Researcher: The target is a CheW-like domain-containing protein from Lachnospiraceae.

Target sequence: MYRNYLTLTAQKGNPVPQIVNWYGKLDVRNVNRKDYRKIPVPLMLEMRTGVDVVYPDIMTFPLLLVSEEAMEVILLYDKEMPFFFVALFDTLKEESASYYCPVLPEEAAGGTEALYWIRRREGDEIRICEELAESLMERGAVGMELNAVLSYLN

Starting nanobody, numbered sequentially: QVQLVESGGGSVQAGGSLRLSCAASGYIFSLGLMGWFRQAPGKEREGVAALRTPSRKPYYADSVKGRFTVSLDNAKNTVYLQMNSLKPEDTALYYCAAGLLFTGRILDEEFYDYWGQGTQVTVSA

Co-folded model of the target and the binder:
């Protein structure tokens, strides 16, 4: 069954938490279906927050993080999607947040996934099917930007 | 190194109640998935109840909904299974399990990495 896809990125311009200082704690190359068990659990990452911080439902750097509400919607479309818990903390402001990292599949030929990575030379892209994107928008998800997939063929 | 130790099993008459406990070592609350499974003699092990942390969202097999309650005590690092209105078909060896990942198949033992030794529950007619 084919799906129509969009590219999912983090919405710019919101004062969202910035994850920092993850070297030595997280190797983002292990965030994949083959290697994710190498990631230390619990994963606790430092964040910096501004005065007007907004905690989005989706962040994409250094790894894809979703809120619990967004995770529930993703699970409607892919019951077997594995997630791991990520705690974010800002010790100076005594702020914390709970997020989940979906361990996305890489697209193989004939992709039917609701949500997957596609490797690009300039960086990996996240592809999301229209139905899942619409479900997230209907739930009022904050912090995602959706763009048409730019085909290299016309 | 996660260790899980069940307790609270025993014998009870049909209609009775038991409360199982699962004492976890260390850092269980960051694992995200705690489950209870059971295996009756001659049957395959089946998922009974599970709890997703940190939100503590519970999930139950249809056969126990409304009778069993899973809960967590952070201070004691302990997960509980409150079993009410017990039936003879609830007789089984009950296991506590913990998983490192969340999936939509929350009662599927494939997604649980750590297991206790089990505690026996016997319900007589």
């Amino acid at each position: 069954m084919y799906r129509n896809y969009l590219t999912l990125t983090a919405q710019k311009g919101n004062p969202v938490p910035q994850i920092v200082n993850w070297y030595g704690k997280l190797d983002v190359r292990n965030v994949n279906r083959k290697d994710y068990r190498k990631i230390p659990v619990p994963l606790m990452l430092e964040m910096r927050t501004g005065v007007d911080v907004v905690y989005p439902d989706i962040m994409t750097f250094p790894l894809l993080l979703v809120s619990e509400e967004a995770m529930e919607v993703i699970l409607l479309y892919d019951k077997e999607m594995p997630f791991f818990f990520v705690a974010l903390f800002d010790t100076l402001k005594e702020e914390s947040a709970s997020y989940y990292c979906p361990v996305l599949p890489e697209e193989a030929a004939g992709g039917t996934e609701a949500l997957y990575w596609i490797r690009r030379r300039e960086g990996d892209e996240i592809r999301i099917c229209e139905e899942l994107a619409e479900s997230l928008m209907e739930r009022g998800a904050v912090g995602m930007e959706l763009n048409a997939v730019l085909s290299y063929l016309n | 190194q996660v260790q899980l130790v069940e307790s609270g099993g025993g014998s009870v008459q049909a209609g009775g109640s038991l409360r199982l406990s699962c004492a976890a070592s260390g850092y269980i609350f960051s694992l995200g998935l705690m489950g209870w499974f059971r295996q009756a003699p001659g049957k395959e092990r089946e998922g009974v109840a599970a709890l997703r942390t940190p939100s503590r969202k519970p999930y139950y097999a249809d056969s126990v909904k409304g009778r069993f309650t899973v809960s967590l005590d952070n201070a004691k690092n302990t997960v509980y299974l409150q079993m009410n209105s017990l039936k003879p078909e609830d007789t089984a060896l009950y296991y506590c399990a913990a998983g490192l990942l969340f999936t939509g198949r929350i009662l599927d033992e494939e997604f649980y990495d750590y297991w206790g030794q089990g505690t026996q529950v016997t319900v007589s007619a």

Modeller: All structures and binding effects here are computed predictions, not experimental measurements.

Researcher: What do the binder replacements L101N and F102V do?

Modeller: They are predicted to diminish binding. In the starting design, our baseline, these CDR3 residues make hydrophobic contacts: L101 with target Y36 and F84, and F102 with target F83 and Y100. F102 also forms a backbone hydrogen bond with F83. The candidate has no reliable pose, so its contacts are unknown, but polar asparagine and small valine probably cover this aromatic surface poorly.

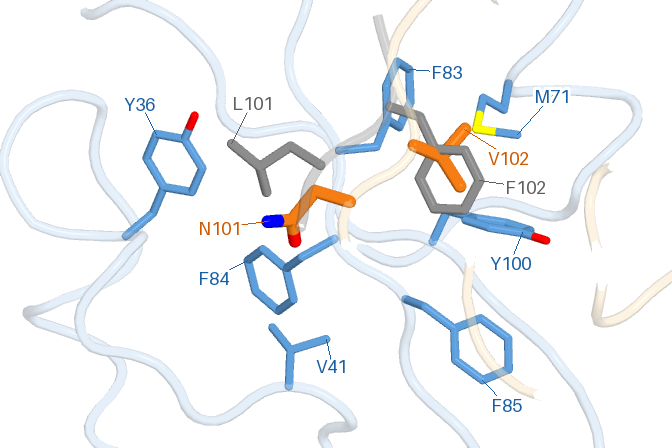
L101N and F102V near target Y36, F83, F84 and Y100, with old side chains gray, new ones orange and target residues blue. These views use one predicted model apiece and draw its polar contacts as dashes; some don't hold up in repeat predictions, and the text doesn't count them.

Researcher: How about Y59K with G104W?

Modeller: The modelled interaction gets weaker. Y59 in CDR2 has no lasting target contact, while G104 in CDR3 hydrogen-bonds to target K79, backbone to backbone. The new arrangement is uncertain, though tryptophan may be too bulky for such a close approach.

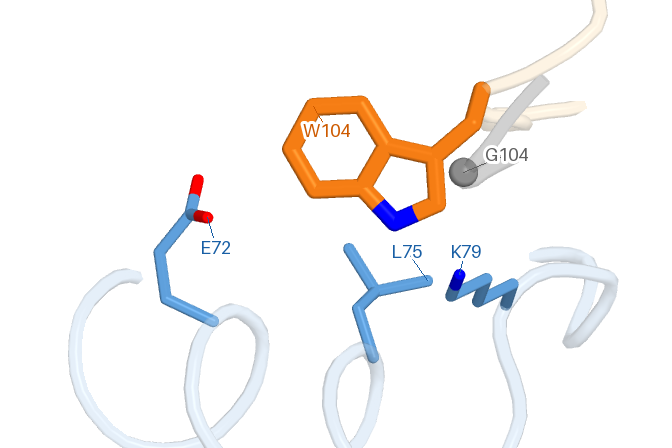
G104W beside target E72, L75 and K79.

Researcher: And S30L, P54L and L101G?

Modeller: This candidate is predicted to bind worse and cannot be placed reliably. S30 in CDR1 has no steady partner in the baseline, but P54 in CDR2 rests against target F85. Losing proline's rigidity or the hydrophobic side chain of binder L101 could each be costly.

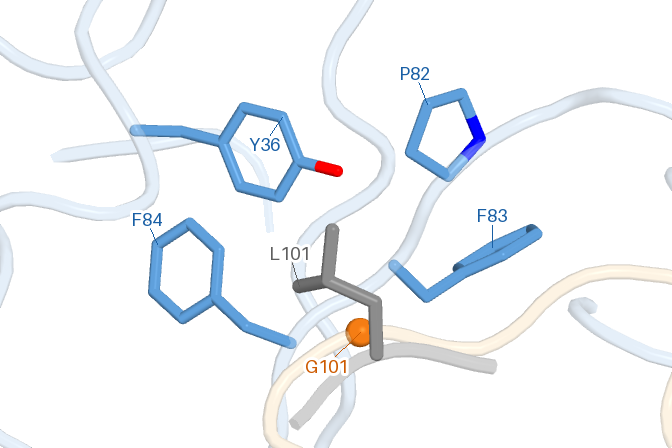
L101G with target Y36, P82, F83 and F84.

Researcher: What happens with L31D, R52Y and P54Y?

Modeller: They are predicted to diminish binding. In the baseline, CDR1's L31 grazes target V41, and CDR2's R52 forms salt bridges with target E68 and E72 while touching M71. The replacements add a charge near a hydrophobic residue, remove another and enlarge position 54. Without a dependable pose, their effects cannot be separated.

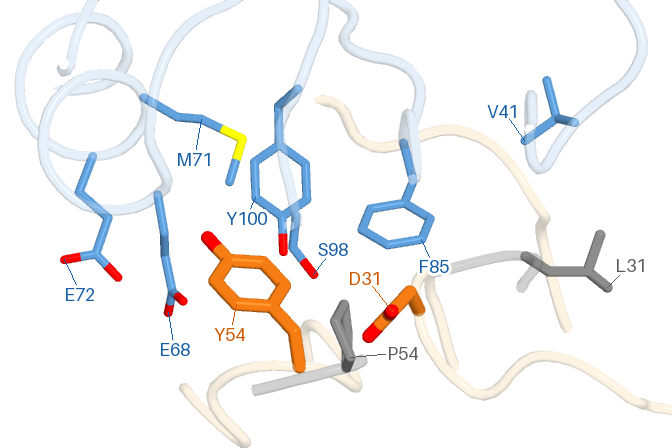
P54Y and L31D with target V41, F85 and Y100.

Researcher: What about T53L and P54F in CDR2?

Modeller: The modelled interaction weakens. Binder T53 originally just brushes target Y100, next to where P54 meets target F85. Larger hydrophobic groups can suit aromatic neighbours, but here they may lack room or reshape the loop. Their placement is unresolved.

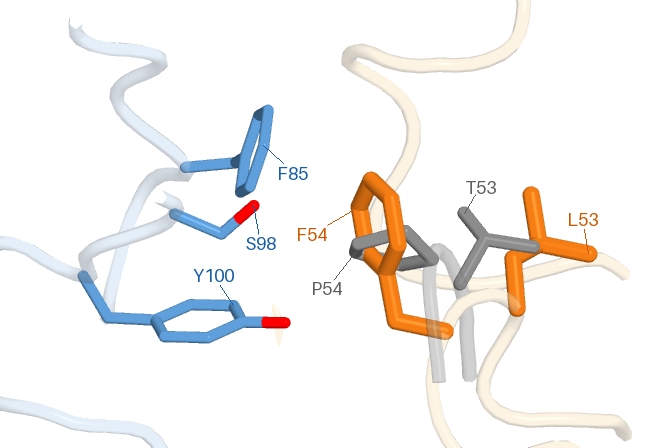
T53L and P54F near target F85, S98 and Y100.

Researcher: How do L100I and T103I in CDR3 fare?

Modeller: The candidate is predicted to bind worse. Both original residues make only light contacts, L100 with target V41 and F83, and T103 with target L75 and the K79 to P82 loop. No trustworthy pose emerges, and those contacts do not explain the loss.

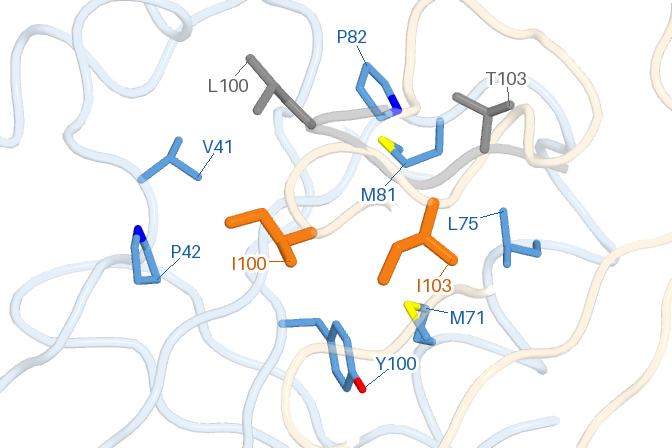
L100I and T103I among target V41, L75, M81 and P82.

Researcher: And L31R with F102Y?

Modeller: That pair is predicted to diminish binding, leaving the pose uncertain. Arginine brings charge to a position near target V41, and tyrosine adds a hydroxyl to the ring lying against target F83 and Y100. Either polar group might be hard to bury.

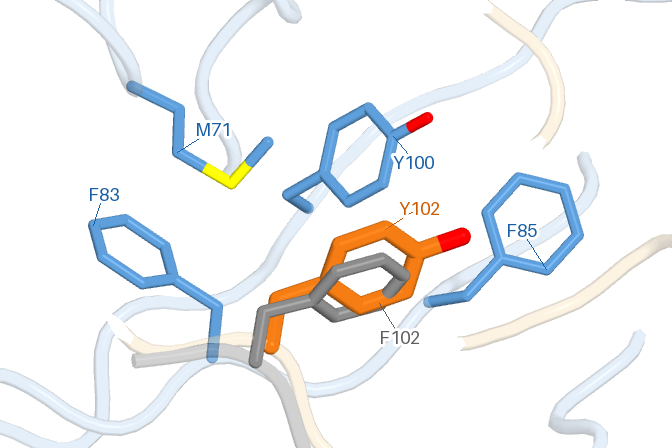
F102Y beside target M71, F83, F85 and Y100.

Researcher: What follows from K57Y and G104A?

Modeller: The modelled interaction gets weaker. K57 in CDR2 forms a salt bridge with target E72, which neutral tyrosine cannot reproduce. Even alanine's methyl group might also disturb the backbone bond to target K79, although the new geometry is too uncertain to tell.

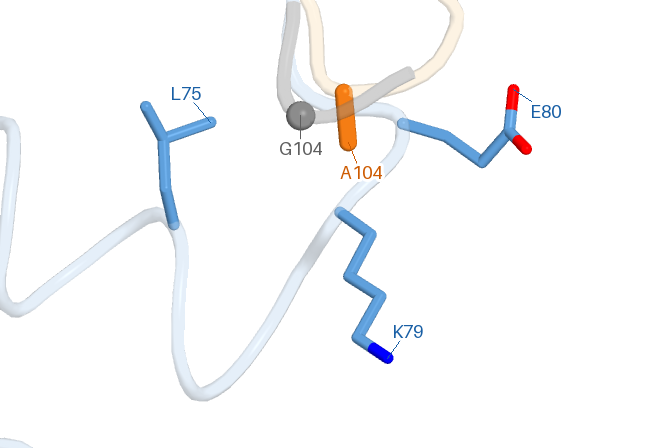
G104A near target L75, K79 and E80.

Researcher: What about K57R with L101D?

Modeller: This candidate is predicted to bind worse, with no settled pose. Arginine keeps the positive charge that pairs with target E72, so the likelier cause is aspartate, a charged group replacing the leucine against target Y36 and F84.

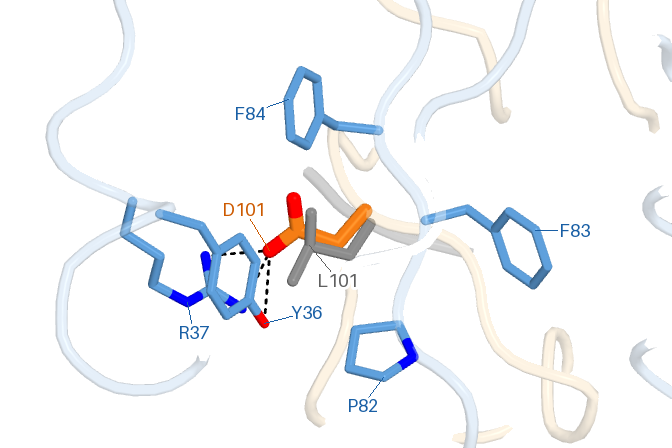
L101D with target Y36, R37, F83 and F84.

Researcher: And S30I with G104S?

Modeller: They are predicted to diminish binding, and the new contacts are unclear. Binder S30 has no steady contact to lose, which points tentatively to position 104. Glycine may allow a backbone shape beside target K79 that serine adopts less easily.

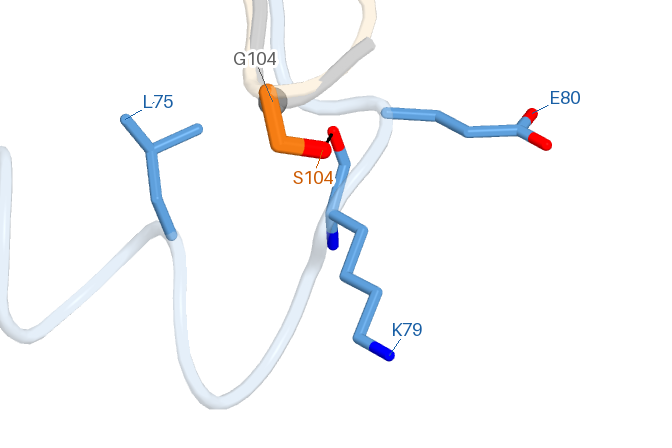
G104S beside target L75, K79 and E80.

Researcher: How does the combination of L31F, P54I and G104N do?

Modeller: The modelled interaction is weaker. Each replacement adds bulk, near target V41, F85 and K79 respectively. Crowding or altered loop shape is plausible, but there is no reliable structure to confirm either.

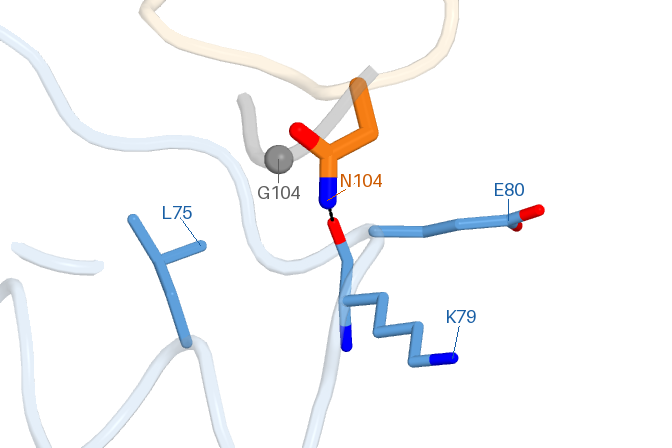
G104N with target L75, K79 and E80.

Researcher: What do F102W and R105D do?

Modeller: They are predicted to diminish binding. R105 in CDR3 lies along target E80 and forms a salt bridge with it, so aspartate could turn attraction into repulsion. Tryptophan may also overfill the space by target F83 and Y100. Neither new side chain can be located with confidence.

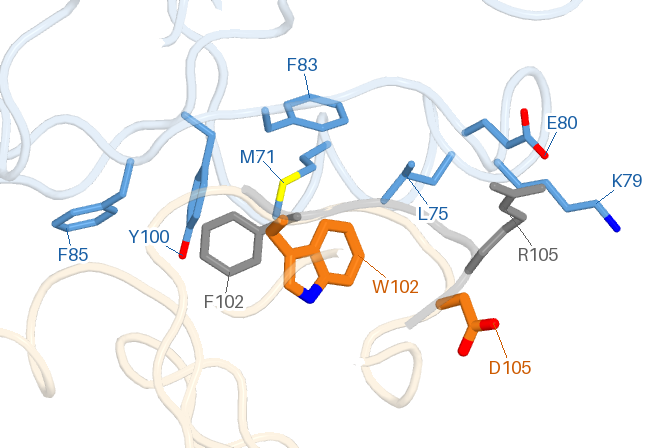
F102W and R105D near target E80, F83 and Y100.

Researcher: And P54I with Y59L?

Modeller: The candidate is predicted to bind worse, and its pose is unresolved. Since binder Y59 has no steady target partner, suspicion falls on losing the proline against target F85, though the tyrosine could support the nanobody's own structure.

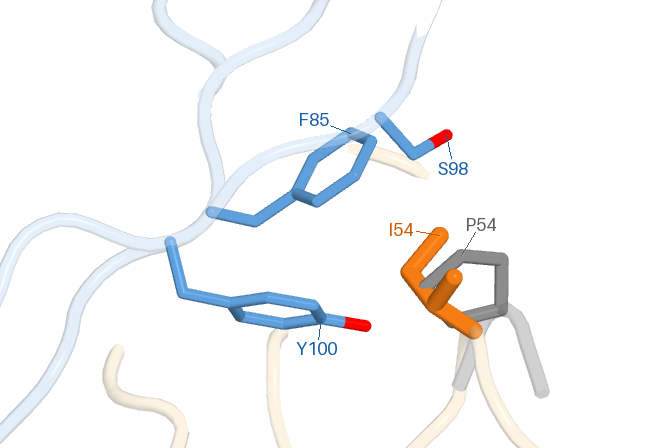
P54I, laid onto the baseline's pose, near target F85, S98 and Y100.

Researcher: What about P54L with K57R?

Modeller: The modelled interaction gets weaker, so the starting design remains the baseline. No dependable pose shows whether arginine still reaches target E72. Its charge is conserved, which suggests that leucine is the poorer substitute, lacking proline's compact ring beside target F85.

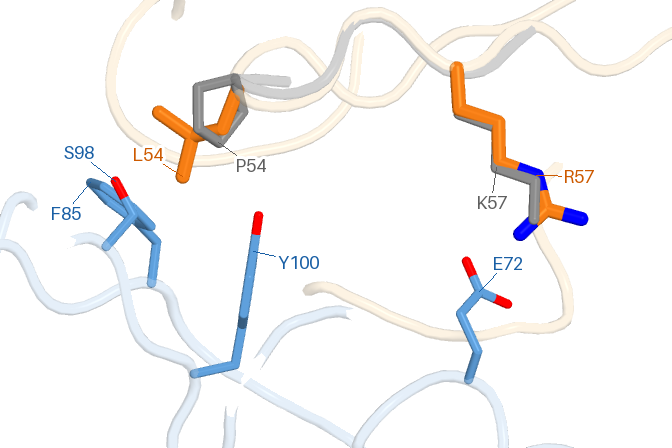
P54L and K57R, overlaid on the baseline's pose, with target E72, F85 and Y100.

Researcher: How do F29S, S55N and L100R fare?

Modeller: They are predicted to boost binding, and all are carried into a new baseline. Where binder L100 only brushed the surface, R100 hydrogen-bonds to the backbone of target Y36, R37 and I39 and lies against R37 and V41. Arginine's reach and hydrogen-bond donors suit exposed backbone carbonyls.

In CDR2, N55 keeps serine's hydrogen bond to target E68 and fits more closely against it. In CDR1, S29 lightly touches target F85, whereas F29 had no steady contact. Binder L31 also settles against target V41, while R52 loses its salt bridge to target E68. R100 is a plausible main contributor, but its effect is not isolated.

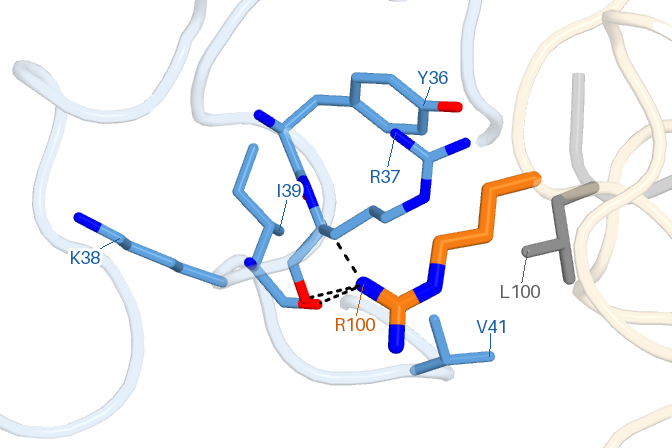
L100R beside target Y36, R37, I39 and V41.

Researcher: What happens with P54Y and T103F?

Modeller: This candidate is predicted to bind far worse, and the baseline stands. There, binder P54 nestles against target F85 and Y100, and T103 against target E80, M81 and P82. Large aromatic rings probably do not fit where these small residues already sit closely, although the new pose is undetermined.

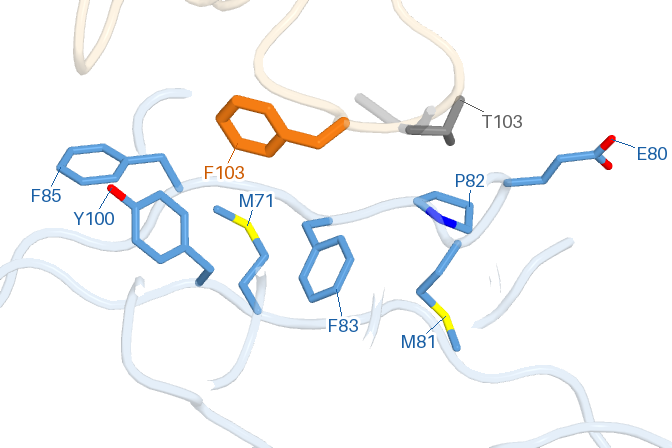
T103F among target E80, M81, P82 and F83.

Researcher: And G32Q with L101F?

Modeller: The modelled interaction gets far stronger, so both join the baseline. In CDR1, G32 had no steady contact, while Q32 reaches target F85. Binder F101 keeps leucine's contacts with target Y36 and F84, gives up F83 and adds R37 and V41. Its broad ring may cover this largely hydrophobic patch better, consistent with the predicted losses in candidates carrying asparagine, glycine or aspartate there. Still, the gain belongs to the pair.

Elsewhere, binder S30 shifts from target P42 to V41, while binder L31 and P54 lose their close contacts with target V41 and F85, respectively.

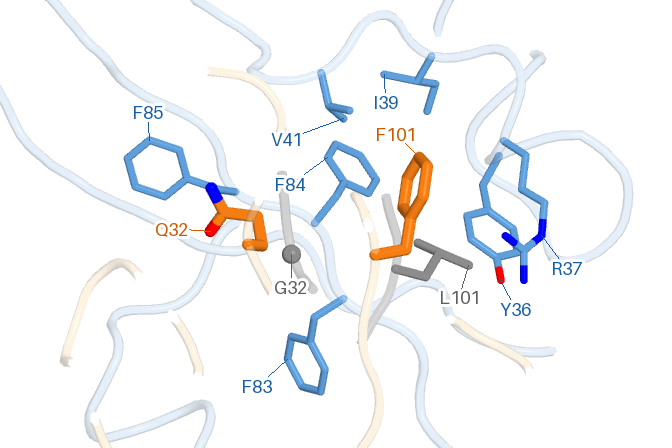
G32Q and L101F with target Y36, R37, V41, F84 and F85.

Researcher: What about R52I and D108N?

Modeller: The candidate is predicted to bind better, and both replacements are kept. Binder R52 had a salt bridge with target E72, whereas I52 has no steady target contact. Position 108 in CDR3 has none before or after. These local contacts do not explain the gain, which may be indirect: binder S29 now meets target P42, and Q32 adds contact with target F84 and a hydrogen bond to the F85 backbone.

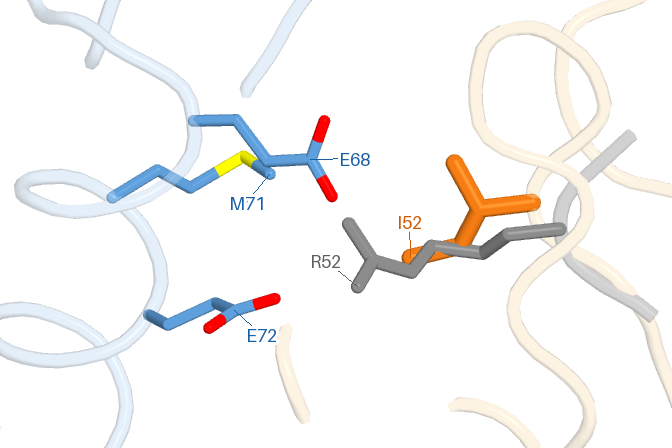
R52I near target E68, M71 and E72.

Researcher: Which design is best overall?

Modeller: The one carrying F29S, G32Q, R52I, S55N, L100R, L101F and D108N. It is predicted to bind far better than the start, with a confidently modelled interface.

Final sequence: QVQLVESGGGSVQAGGSLRLSCAASGYISSLQLMGWFRQAPGKEREGVAALITPNRKPYYADSVKGRFTVSLDNAKNTVYLQMNSLKPEDTALYYCAAGRFFTGRILNEEFYDYWGQGTQVTVSA

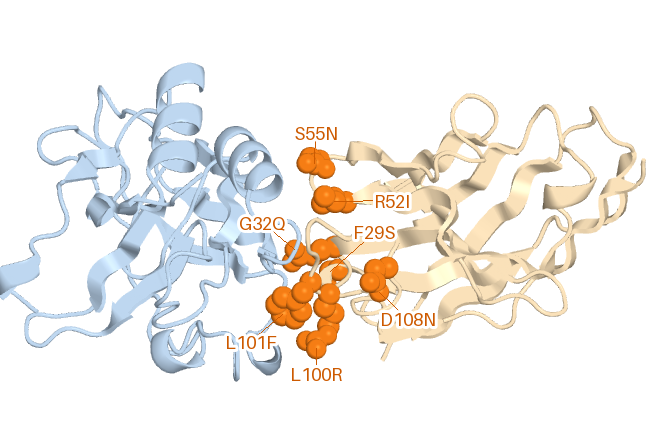
The whole final complex, with the target pale blue, the binder pale orange and side chains that differ from the start as orange spheres.

Researcher: What does this target want from a binder?

Modeller: The predictions favor an interface led by CDR3. Phenylalanines at binder 101 and 102 cover the hydrophobic surface around target Y36, V41, M71, F83, F84 and Y100. Arginine at binder 100 hydrogen-bonds to the backbone of target R37, despite their like charges. Compact T103 and G104 follow the target's K79 to P82 loop, and backbone bonds to target K79 and F83 anchor CDR3. Binder F111 adds contacts with target Y36, R37 and P82.

Around this core, the models favor complementary charges: binder K57, R105 and D113 pair with target E72, E80 and R37, respectively. Amides at binder 32 and 55 hydrogen-bond to the target's F85 backbone and to E68. Serines at 29 and 30 meet target P42 and V41, and in the final model P54 rests against target F85 and Y100. A salt bridge from binder 52 appears dispensable.

The predictions argue against replacing binder P54 or G104, enlarging T103, exchanging F102, putting a tiny or polar residue at 101, or reversing the charge at 105. Since every candidate combines replacements, these preferences for individual positions remain inferences.